Mutations in a minibinder against a DUF1540 domain-containing protein

The target is a DUF1540 domain-containing protein from Clostridium senegalense.

Target sequence: MNGSLSCNAQNCLYNANGLCGASVIKVRGGNAESSAFTQCDSFAEKGLKNSLANMFNMNIQGEIKQAFTNTSIEMYPKIECDARNCVYNIGNVCSADYIQINGQTALSSTRTECSTFKK

Starting binder: NEEERERRAEVALQAYTDRFDQILEENERKAGTGEALTPSELRRFLRIEERRMRRYARLMREERRRRRRQ

This is the structural model for those sequences.
Amino acid sequence: MNGSLSCNAQNCLYNANGLCGASVIKVRGGNAESSAFTQCDSFAEKGLKNSLANMFNMNIQGEIKQAFTNTSIEMYPKIECDARNCVYNIGNVCSADYIQINGQTALSSTRTECSTFKK
Amino acid sequence: NEEERERRAEVALQAYTDRFDQILEENERKAGTGEALTPSELRRFLRIEERRMRRYARLMREERRRRRRQ
Repeated sequence: MNGSLSCNAQNCLYNANGLCGASVIKVRGGNAESSAFTQCDSFAEKGLKNSLANMFNMNIQGEIKQAFTNTSIEMYPKIECDARNCVYNIGNVCSADYIQINGQTALSSTRTECSTFKK
Repeated sequence: NEEERERRAEVALQAYTDRFDQILEENERKAGTGEALTPSELRRFLRIEERRMRRYARLMREERRRRRRQ
């Protein structure tokens, strides 16, 4: 089980009050040597067309669990990550207890990053 | 407490059902733009949302029952 996730990419259709409502996300990093060269490849800007294209990746179970608490993160995605230089990458799955994705003004994946990345 | 958990669950269920109306209103506002769904896209979107909404309501009721037993 990967850890919980928070995200400030408020323009992402999956963002729900700083949490991520996706079932699965993909973090891209490849040979990244720092957070700045990672990105959330699953970022999708809010909008009806993007919602239609992505509606099968919504974490309904997480939404339901989160409705019953405001003191813990219960809604979070499975994280697939190819940043091979990150200490938390185990078999392309993130092993960190807490993951922060930054992209406060992002309108695309390339403007997001995983700030939890650690070489 | 139990009453607060029930209130939150009801608010969440209502917010989910309001999403359907929000989709229709947003598409009407975007009519004539590149962001609007075509009639066939809108019909498909609403059909899928209806199924998801029914599933959400069922799962929410099941979760409320589970938490009441705790």

All structures and binding effects here are computed, not measured, and reflect how a structure prediction model judges each interface.

Trial 1 mutates the binder's second helix: E to K at position 41, F to V at position 45 and R to K at position 52. In the starting design, which is the first template, E41 forms a salt bridge with target K49, F45 lies against target S51, L52 and M55, and R52 touches target M58. Predicted affinity falls sharply, and the model cannot place the binder reliably. A lysine facing K49 probably turns attraction into repulsion, and valine covers less surface than a ring, but the effects cannot be separated.

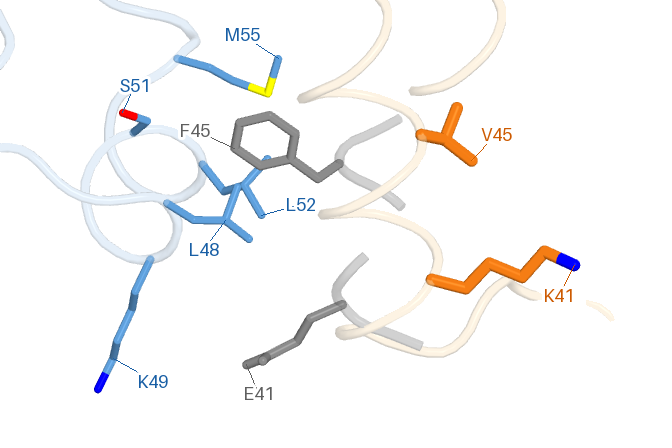
F to V at position 45 and E to K at position 41, with old side chains gray, new ones orange, and target L48, K49, S51, L52 and M55 blue. These views use one predicted model apiece and draw its polar contacts as dashes; some don't hold up in repeat predictions, and the text doesn't count them.

Trial 2 changes Y to L at position 16, which grazes target E63 from the first helix, and Y to Q at position 56, which rests on target I64 from the second. The variant ranks far lower and has no dependable binding arrangement. Polar glutamine is plausibly a poor substitute for a ring beside isoleucine, though losing Y16 may also matter.

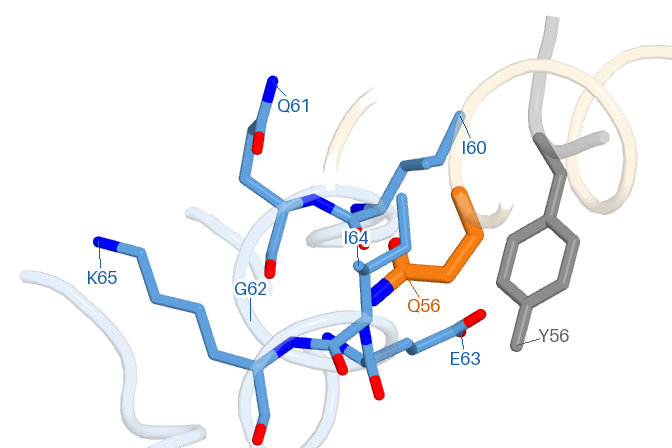
Y to Q at position 56, laid onto the template's pose, with target I60 through K65.

Trial 3 tries Y to W at position 56 and R to E at position 67, second-helix residues that touch target I64 and F68 respectively. The pair is predicted to weaken binding. W56 reaches target I60 as well as I64, E67 still meets F68, and binder A36 gains a backbone hydrogen bond to target K49. These contacts do not explain the decline.

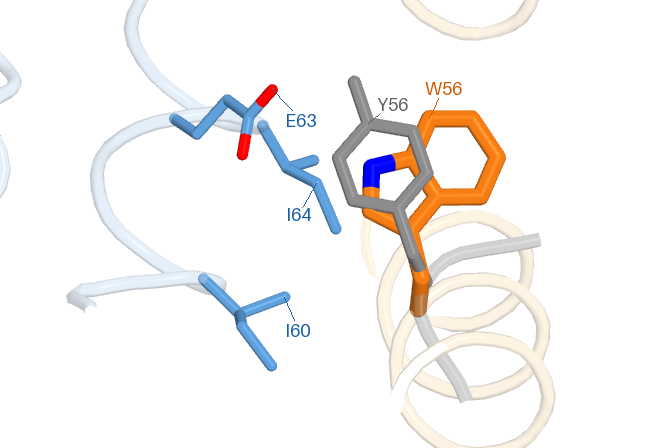
Y to W at position 56, with target I60, E63 and I64.

Trial 4 combines I to R at position 48, a second-helix residue sitting against target M55 and F56, with R to A at position 67, beside target F68. By the model, this design is much less likely to bind, and its placement is uncertain. Adding charge at one nonpolar contact while shortening the side chain at another may be more than this template can absorb.

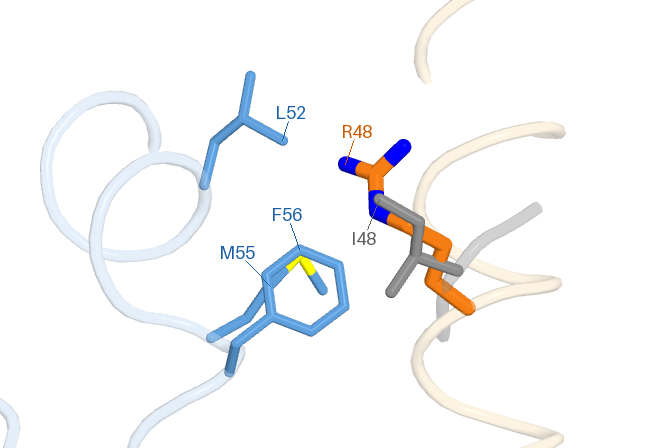
I to R at position 48, laid onto the template's pose, with target L52, M55 and F56.

Trial 5 makes L to A at position 59 and R to E at position 64, where the second helix meets target I64 and F68 respectively. The result ranks lower. A59 keeps its contact with target I64, while binder E64 has no consistent partner on the target. Thinner coverage of these nonpolar residues is a possible cause.

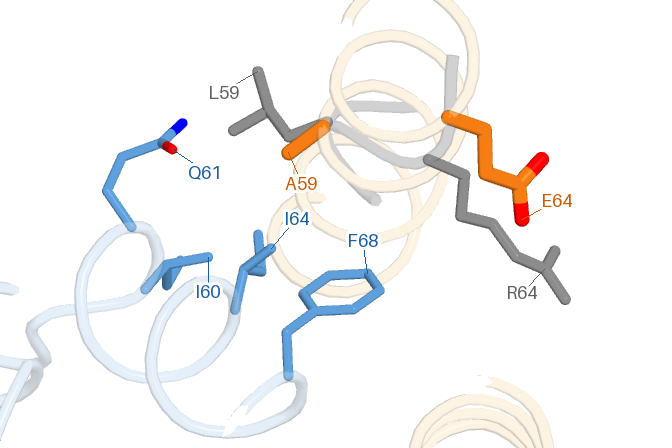
L to A at position 59 and R to E at position 64, with target I60, Q61, I64 and F68.

Trial 6 brings together E to K at position 26, A to N at position 36 and R to E at position 64. E26, in the first helix, touches target L48, A36 in the loop brushes target K49, and R64 contacts target F68. Predicted affinity drops steeply, with no trustworthy complex to inspect. Trial 5 carries the same mutation at position 64 with a smaller loss, which suggests that position 26 or 36 contributes.

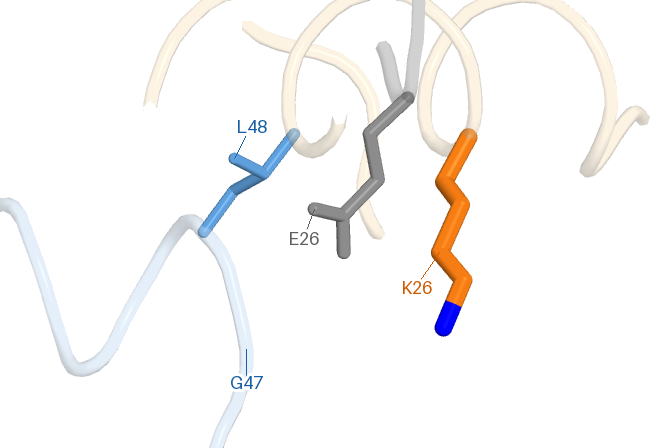
E to K at position 26, laid onto the template's pose, with target G47 and L48.

Trial 7 changes E to D at position 35, I to R at position 48 and R to A at position 55. Loop residue E35 only skims target K49, I48 meets target M55 and F56, and R55 leans on target I60 from the second helix. The variant is expected to be a far weaker binder, and the model finds no convincing fit. It shares R48 with trial 4, making that residue a suspect in this template, but neither trial isolates it.

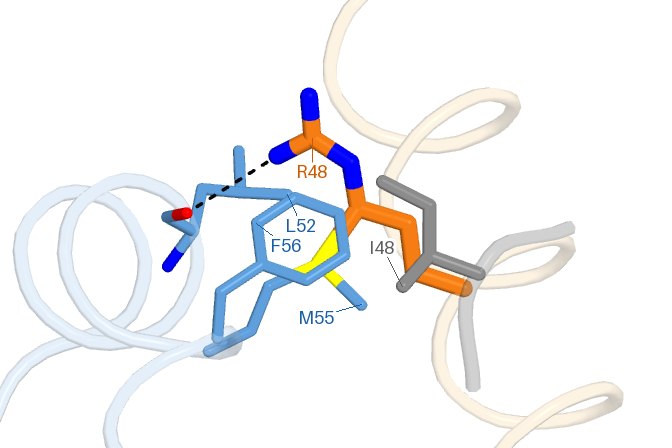
I to R at position 48, with target L52, M55 and F56.

Trial 8 introduces E to W at position 26 and L to W at position 37. Both old residues touch target L48, and L37, in the loop, also touches target K49. The design ranks far below the template and cannot be positioned with confidence. Two bulky rings may crowd the space around L48.

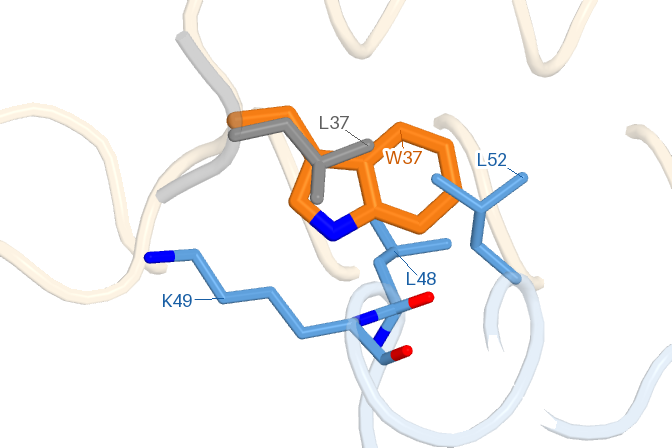
L to W at position 37, with target L48, K49 and L52.

Trial 9 pairs G to E at position 34, a loop residue in marginal contact with target K49, with R to E at position 55, which lies against target I60. Predicted affinity rises, and this design becomes the template. E34 remains marginal and E55 makes no lasting target contact. Elsewhere, binder R19 gains a salt bridge with target E63, R8 reaches target F68, and R52 reaches target M55. The benefit therefore looks indirect, perhaps because added negative charge helps this arginine-rich binder settle differently.

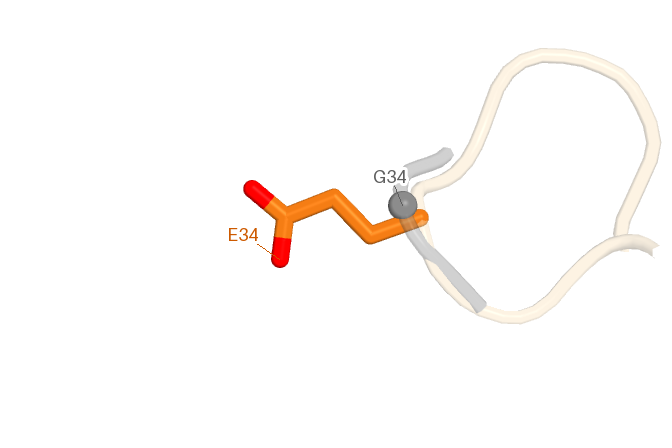
G to E at position 34, with no target residue near enough to draw.

Trial 10 makes Y to F at position 16, F to Y at position 45 and E to F at position 49. Y16 grazes target I60 and E63, F45 covers target S51, L52 and M55, and E49, a helical turn further on, touches M55. The combination is predicted to strengthen binding, and all three mutations join the template. F16 now rests on I60, while Y45 and F49 keep their predecessors' partners. Binder R8 gains a hydrogen bond to the backbone of target A67, and binder I23 and K30 reach target L48. In exchange, binder R52, Y56 and L59 lose contact with target M55, E63 and I64 respectively. A ring probably suits methionine better than glutamate does, though no single mutation can take the credit.

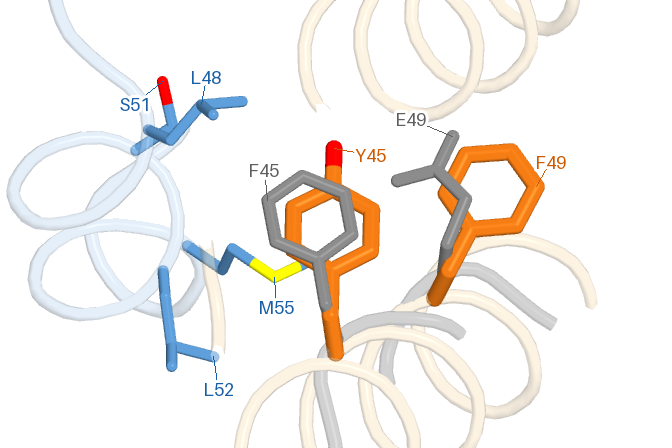
F to Y at position 45 and E to F at position 49, with target L48, S51, L52 and M55.

Trial 11 tests R to F at position 52 with R to E at position 67. In this template, R52 hydrogen-bonds to the backbone of target M55 and M58 and lies against target F56 and I60, while R67 touches target F68. The model rates binding as far less likely and gives no reliable structure. Phenylalanine's side chain cannot donate those hydrogen bonds, a likely cost, although E67 also appears in the decline of trial 3.

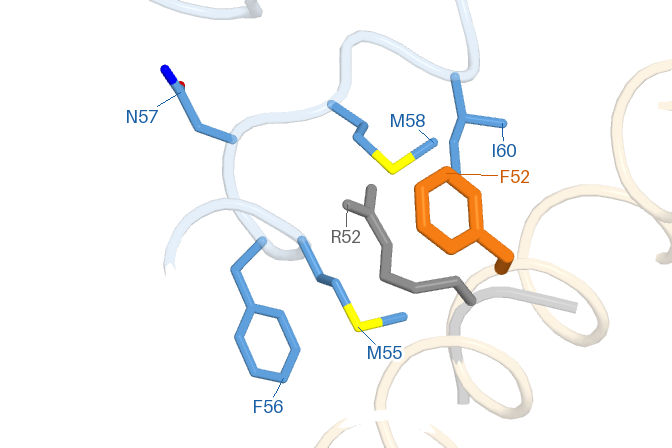
R to F at position 52, laid onto the template's pose, with target M55, F56, N57, M58 and I60.

Trial 12 changes R to K at position 44, which touches target L52 from the second helix, and R to M at position 67, next to target F68. Predicted affinity is about the same, so the template stays. Both contacts persist, suggesting that a long, partly nonpolar side chain can stand in for arginine at these positions.

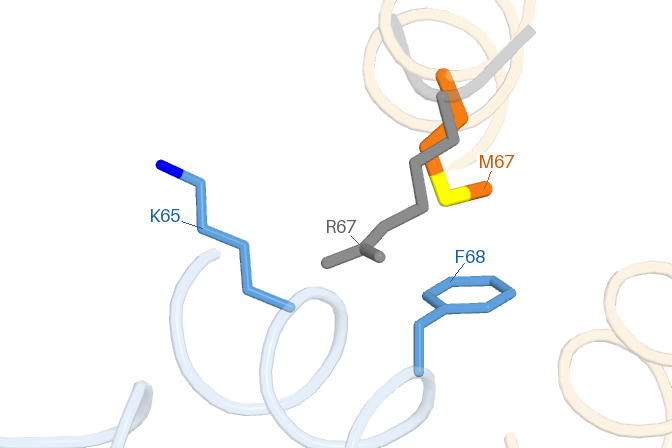
R to M at position 67, with target K65 and F68.

Trial 13 combines E to K at position 26, K to E at position 30 and R to K at position 44. E26 and K30 contact target L48 from the first helix, and R44 contacts target L52. The variant ranks much lower, with its placement unresolved. Since K44 is tolerated in trial 12, the charge reversals are the likelier cause, perhaps by upsetting the charges around the end of the first helix.

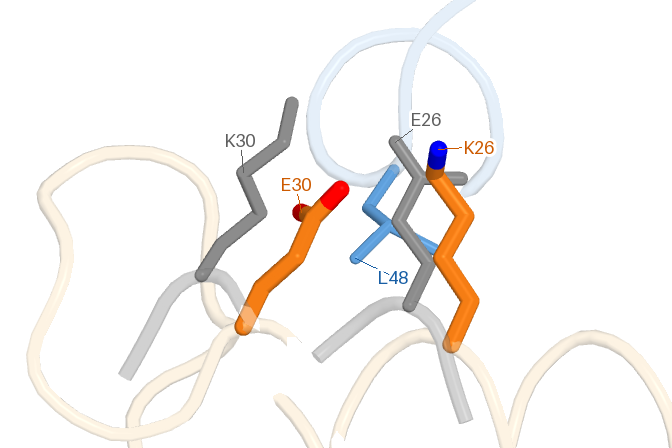
E to K at position 26 and K to E at position 30, with target L48.

Trial 14 makes I to V at position 23, I to R at position 48 and M to L at position 60. I23, in the first helix, touches target L48; in the second, I48 meets target M55 and F56, and M60 meets target I64 and F68. The design ranks about level with the template, which is kept. V23 scarcely reaches target L48, L60 holds the same partners, and R48 lies along target L52, M55 and F56 while hydrogen-bonding to the backbone of L52. Binder R52 regains M55, while binder K30, L37 and E41 lose some packing. Arginine can evidently fit at position 48, so the losses in trials 4 and 7 may depend on the earlier template or the accompanying mutations.

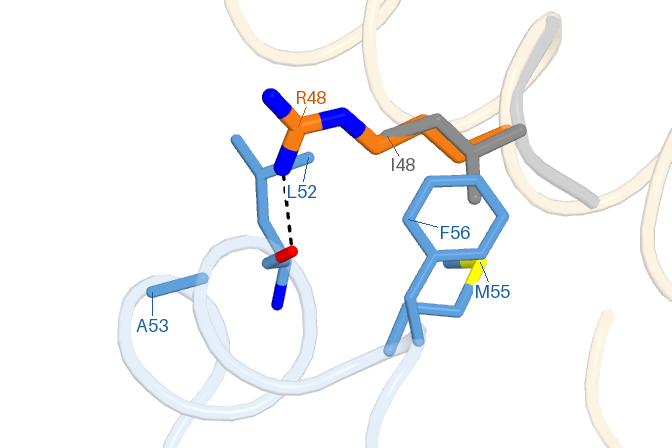
I to R at position 48, with target L52, A53, M55 and F56.

Trial 15 tries R to I at position 5, which touches target F68 from the first helix, and Y to F at position 56, against target I60 and I64. Expected binding hardly changes, and neither mutation is carried forward. F56 on the binder keeps both isoleucine contacts, so the hydroxyl seems dispensable. I5 only brushes F68, binder A9 loses it, and binder R52 adds a hydrogen bond to the backbone of target F56.

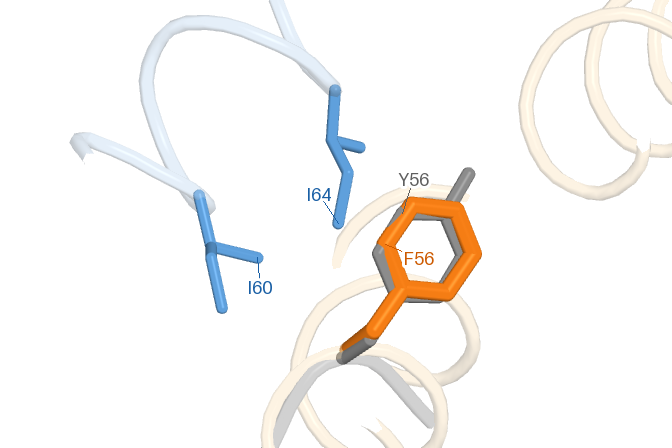
Y to F at position 56, with target I60 and I64.

Trial 16 pairs I to L at position 48, beside target M55 and F56, with Y to F at position 56, beside target I60 and I64. By the model, the variant is about as likely to bind as the template, which remains in place. Both new residues keep those partners, while binder R52 gains target M55 and L37 loses target L52. These nonpolar sites appear to accept small changes of shape.

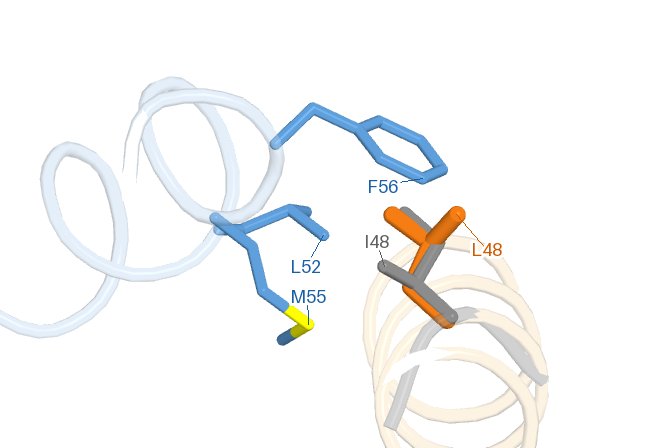
I to L at position 48, with target L52, M55 and F56.

Trial 17 changes R to M at position 52, the residue hydrogen-bonded to the backbone of target M55 and M58, and R to Y at position 67, which contacts target F68. This is expected to be a much weaker binder. M52 touches target M55, M58 and I60 without those hydrogen bonds, and Y67 makes only glancing contact with F68. Binder F16 and L37 also lose target I60 and L52 respectively. Together with trial 11, this suggests that nonpolar packing cannot replace R52, though position 67 changes in both.

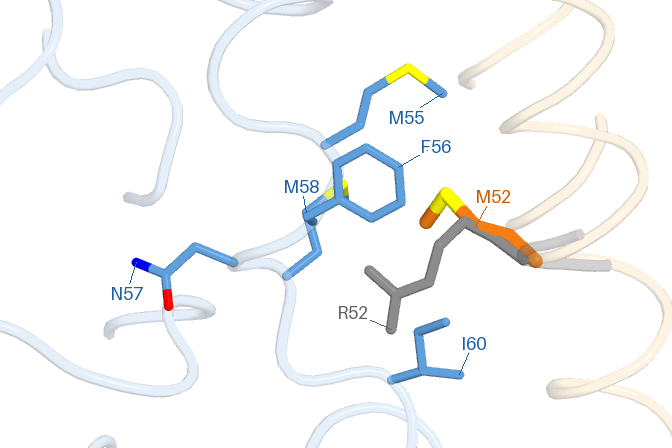
R to M at position 52, with target M55, F56, N57, M58 and I60.

Trial 18 introduces L to R at position 37, R to Y at position 44 and R to L at position 51. L37 nestles against target L48, K49 and L52, R44 touches L52, and R51 meets target F56 from the second helix. Predicted affinity falls a long way, and no credible complex emerges. Arginine at position 37 would put charge among leucines and near a lysine, a plausible cause, but the other mutations may contribute.

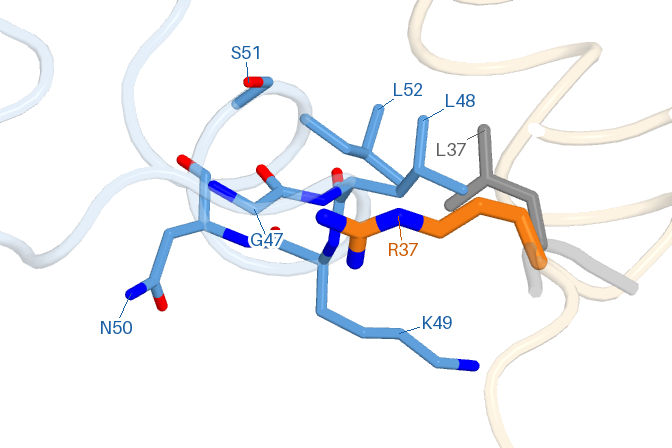
L to R at position 37, laid onto the template's pose, with target G47 through L52.

The best design is that of trial 10, which ranks far higher than the start and has a confidently predicted interface. It carries Y to F at position 16, G to E at position 34, F to Y at position 45, E to F at position 49 and R to E at position 55.

Final binder: NEEERERRAEVALQAFTDRFDQILEENERKAGTEEALTPSELRRYLRIFERRMREYARLMREERRRRRRQ

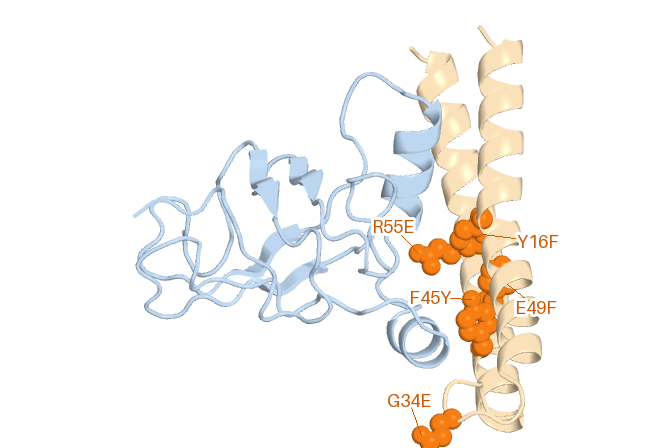
The whole final complex, with the target pale blue, the binder pale orange and side chains that differ from the start as orange spheres.

The predictions favor a binder that covers the target's nonpolar surface from L48 and L52, through M55 and F56, to I60, I64 and F68. On the binder, that means leucine at position 37, aromatic rings at 16, 45 and 49, tyrosine or phenylalanine at 56, isoleucine or leucine at 48, methionine or leucine at 60, and arginine or methionine at 67. The favored polar contacts are binder R52 to the target's loop backbone, binder E41 to target K49 and binder R19 to target E63. Glutamates at 34 and 55 are favored as a pair, apparently indirectly.

The predictions disfavor designs that replace R52, even with lysine, reverse the charges at 26, 30 or 41, put tryptophan or arginine at 37, put glutamine or tryptophan at 56, or place glutamate at 64 or 67. Arginine at 48 depends on its context. Because every trial changes several residues, each single-position preference remains an inference.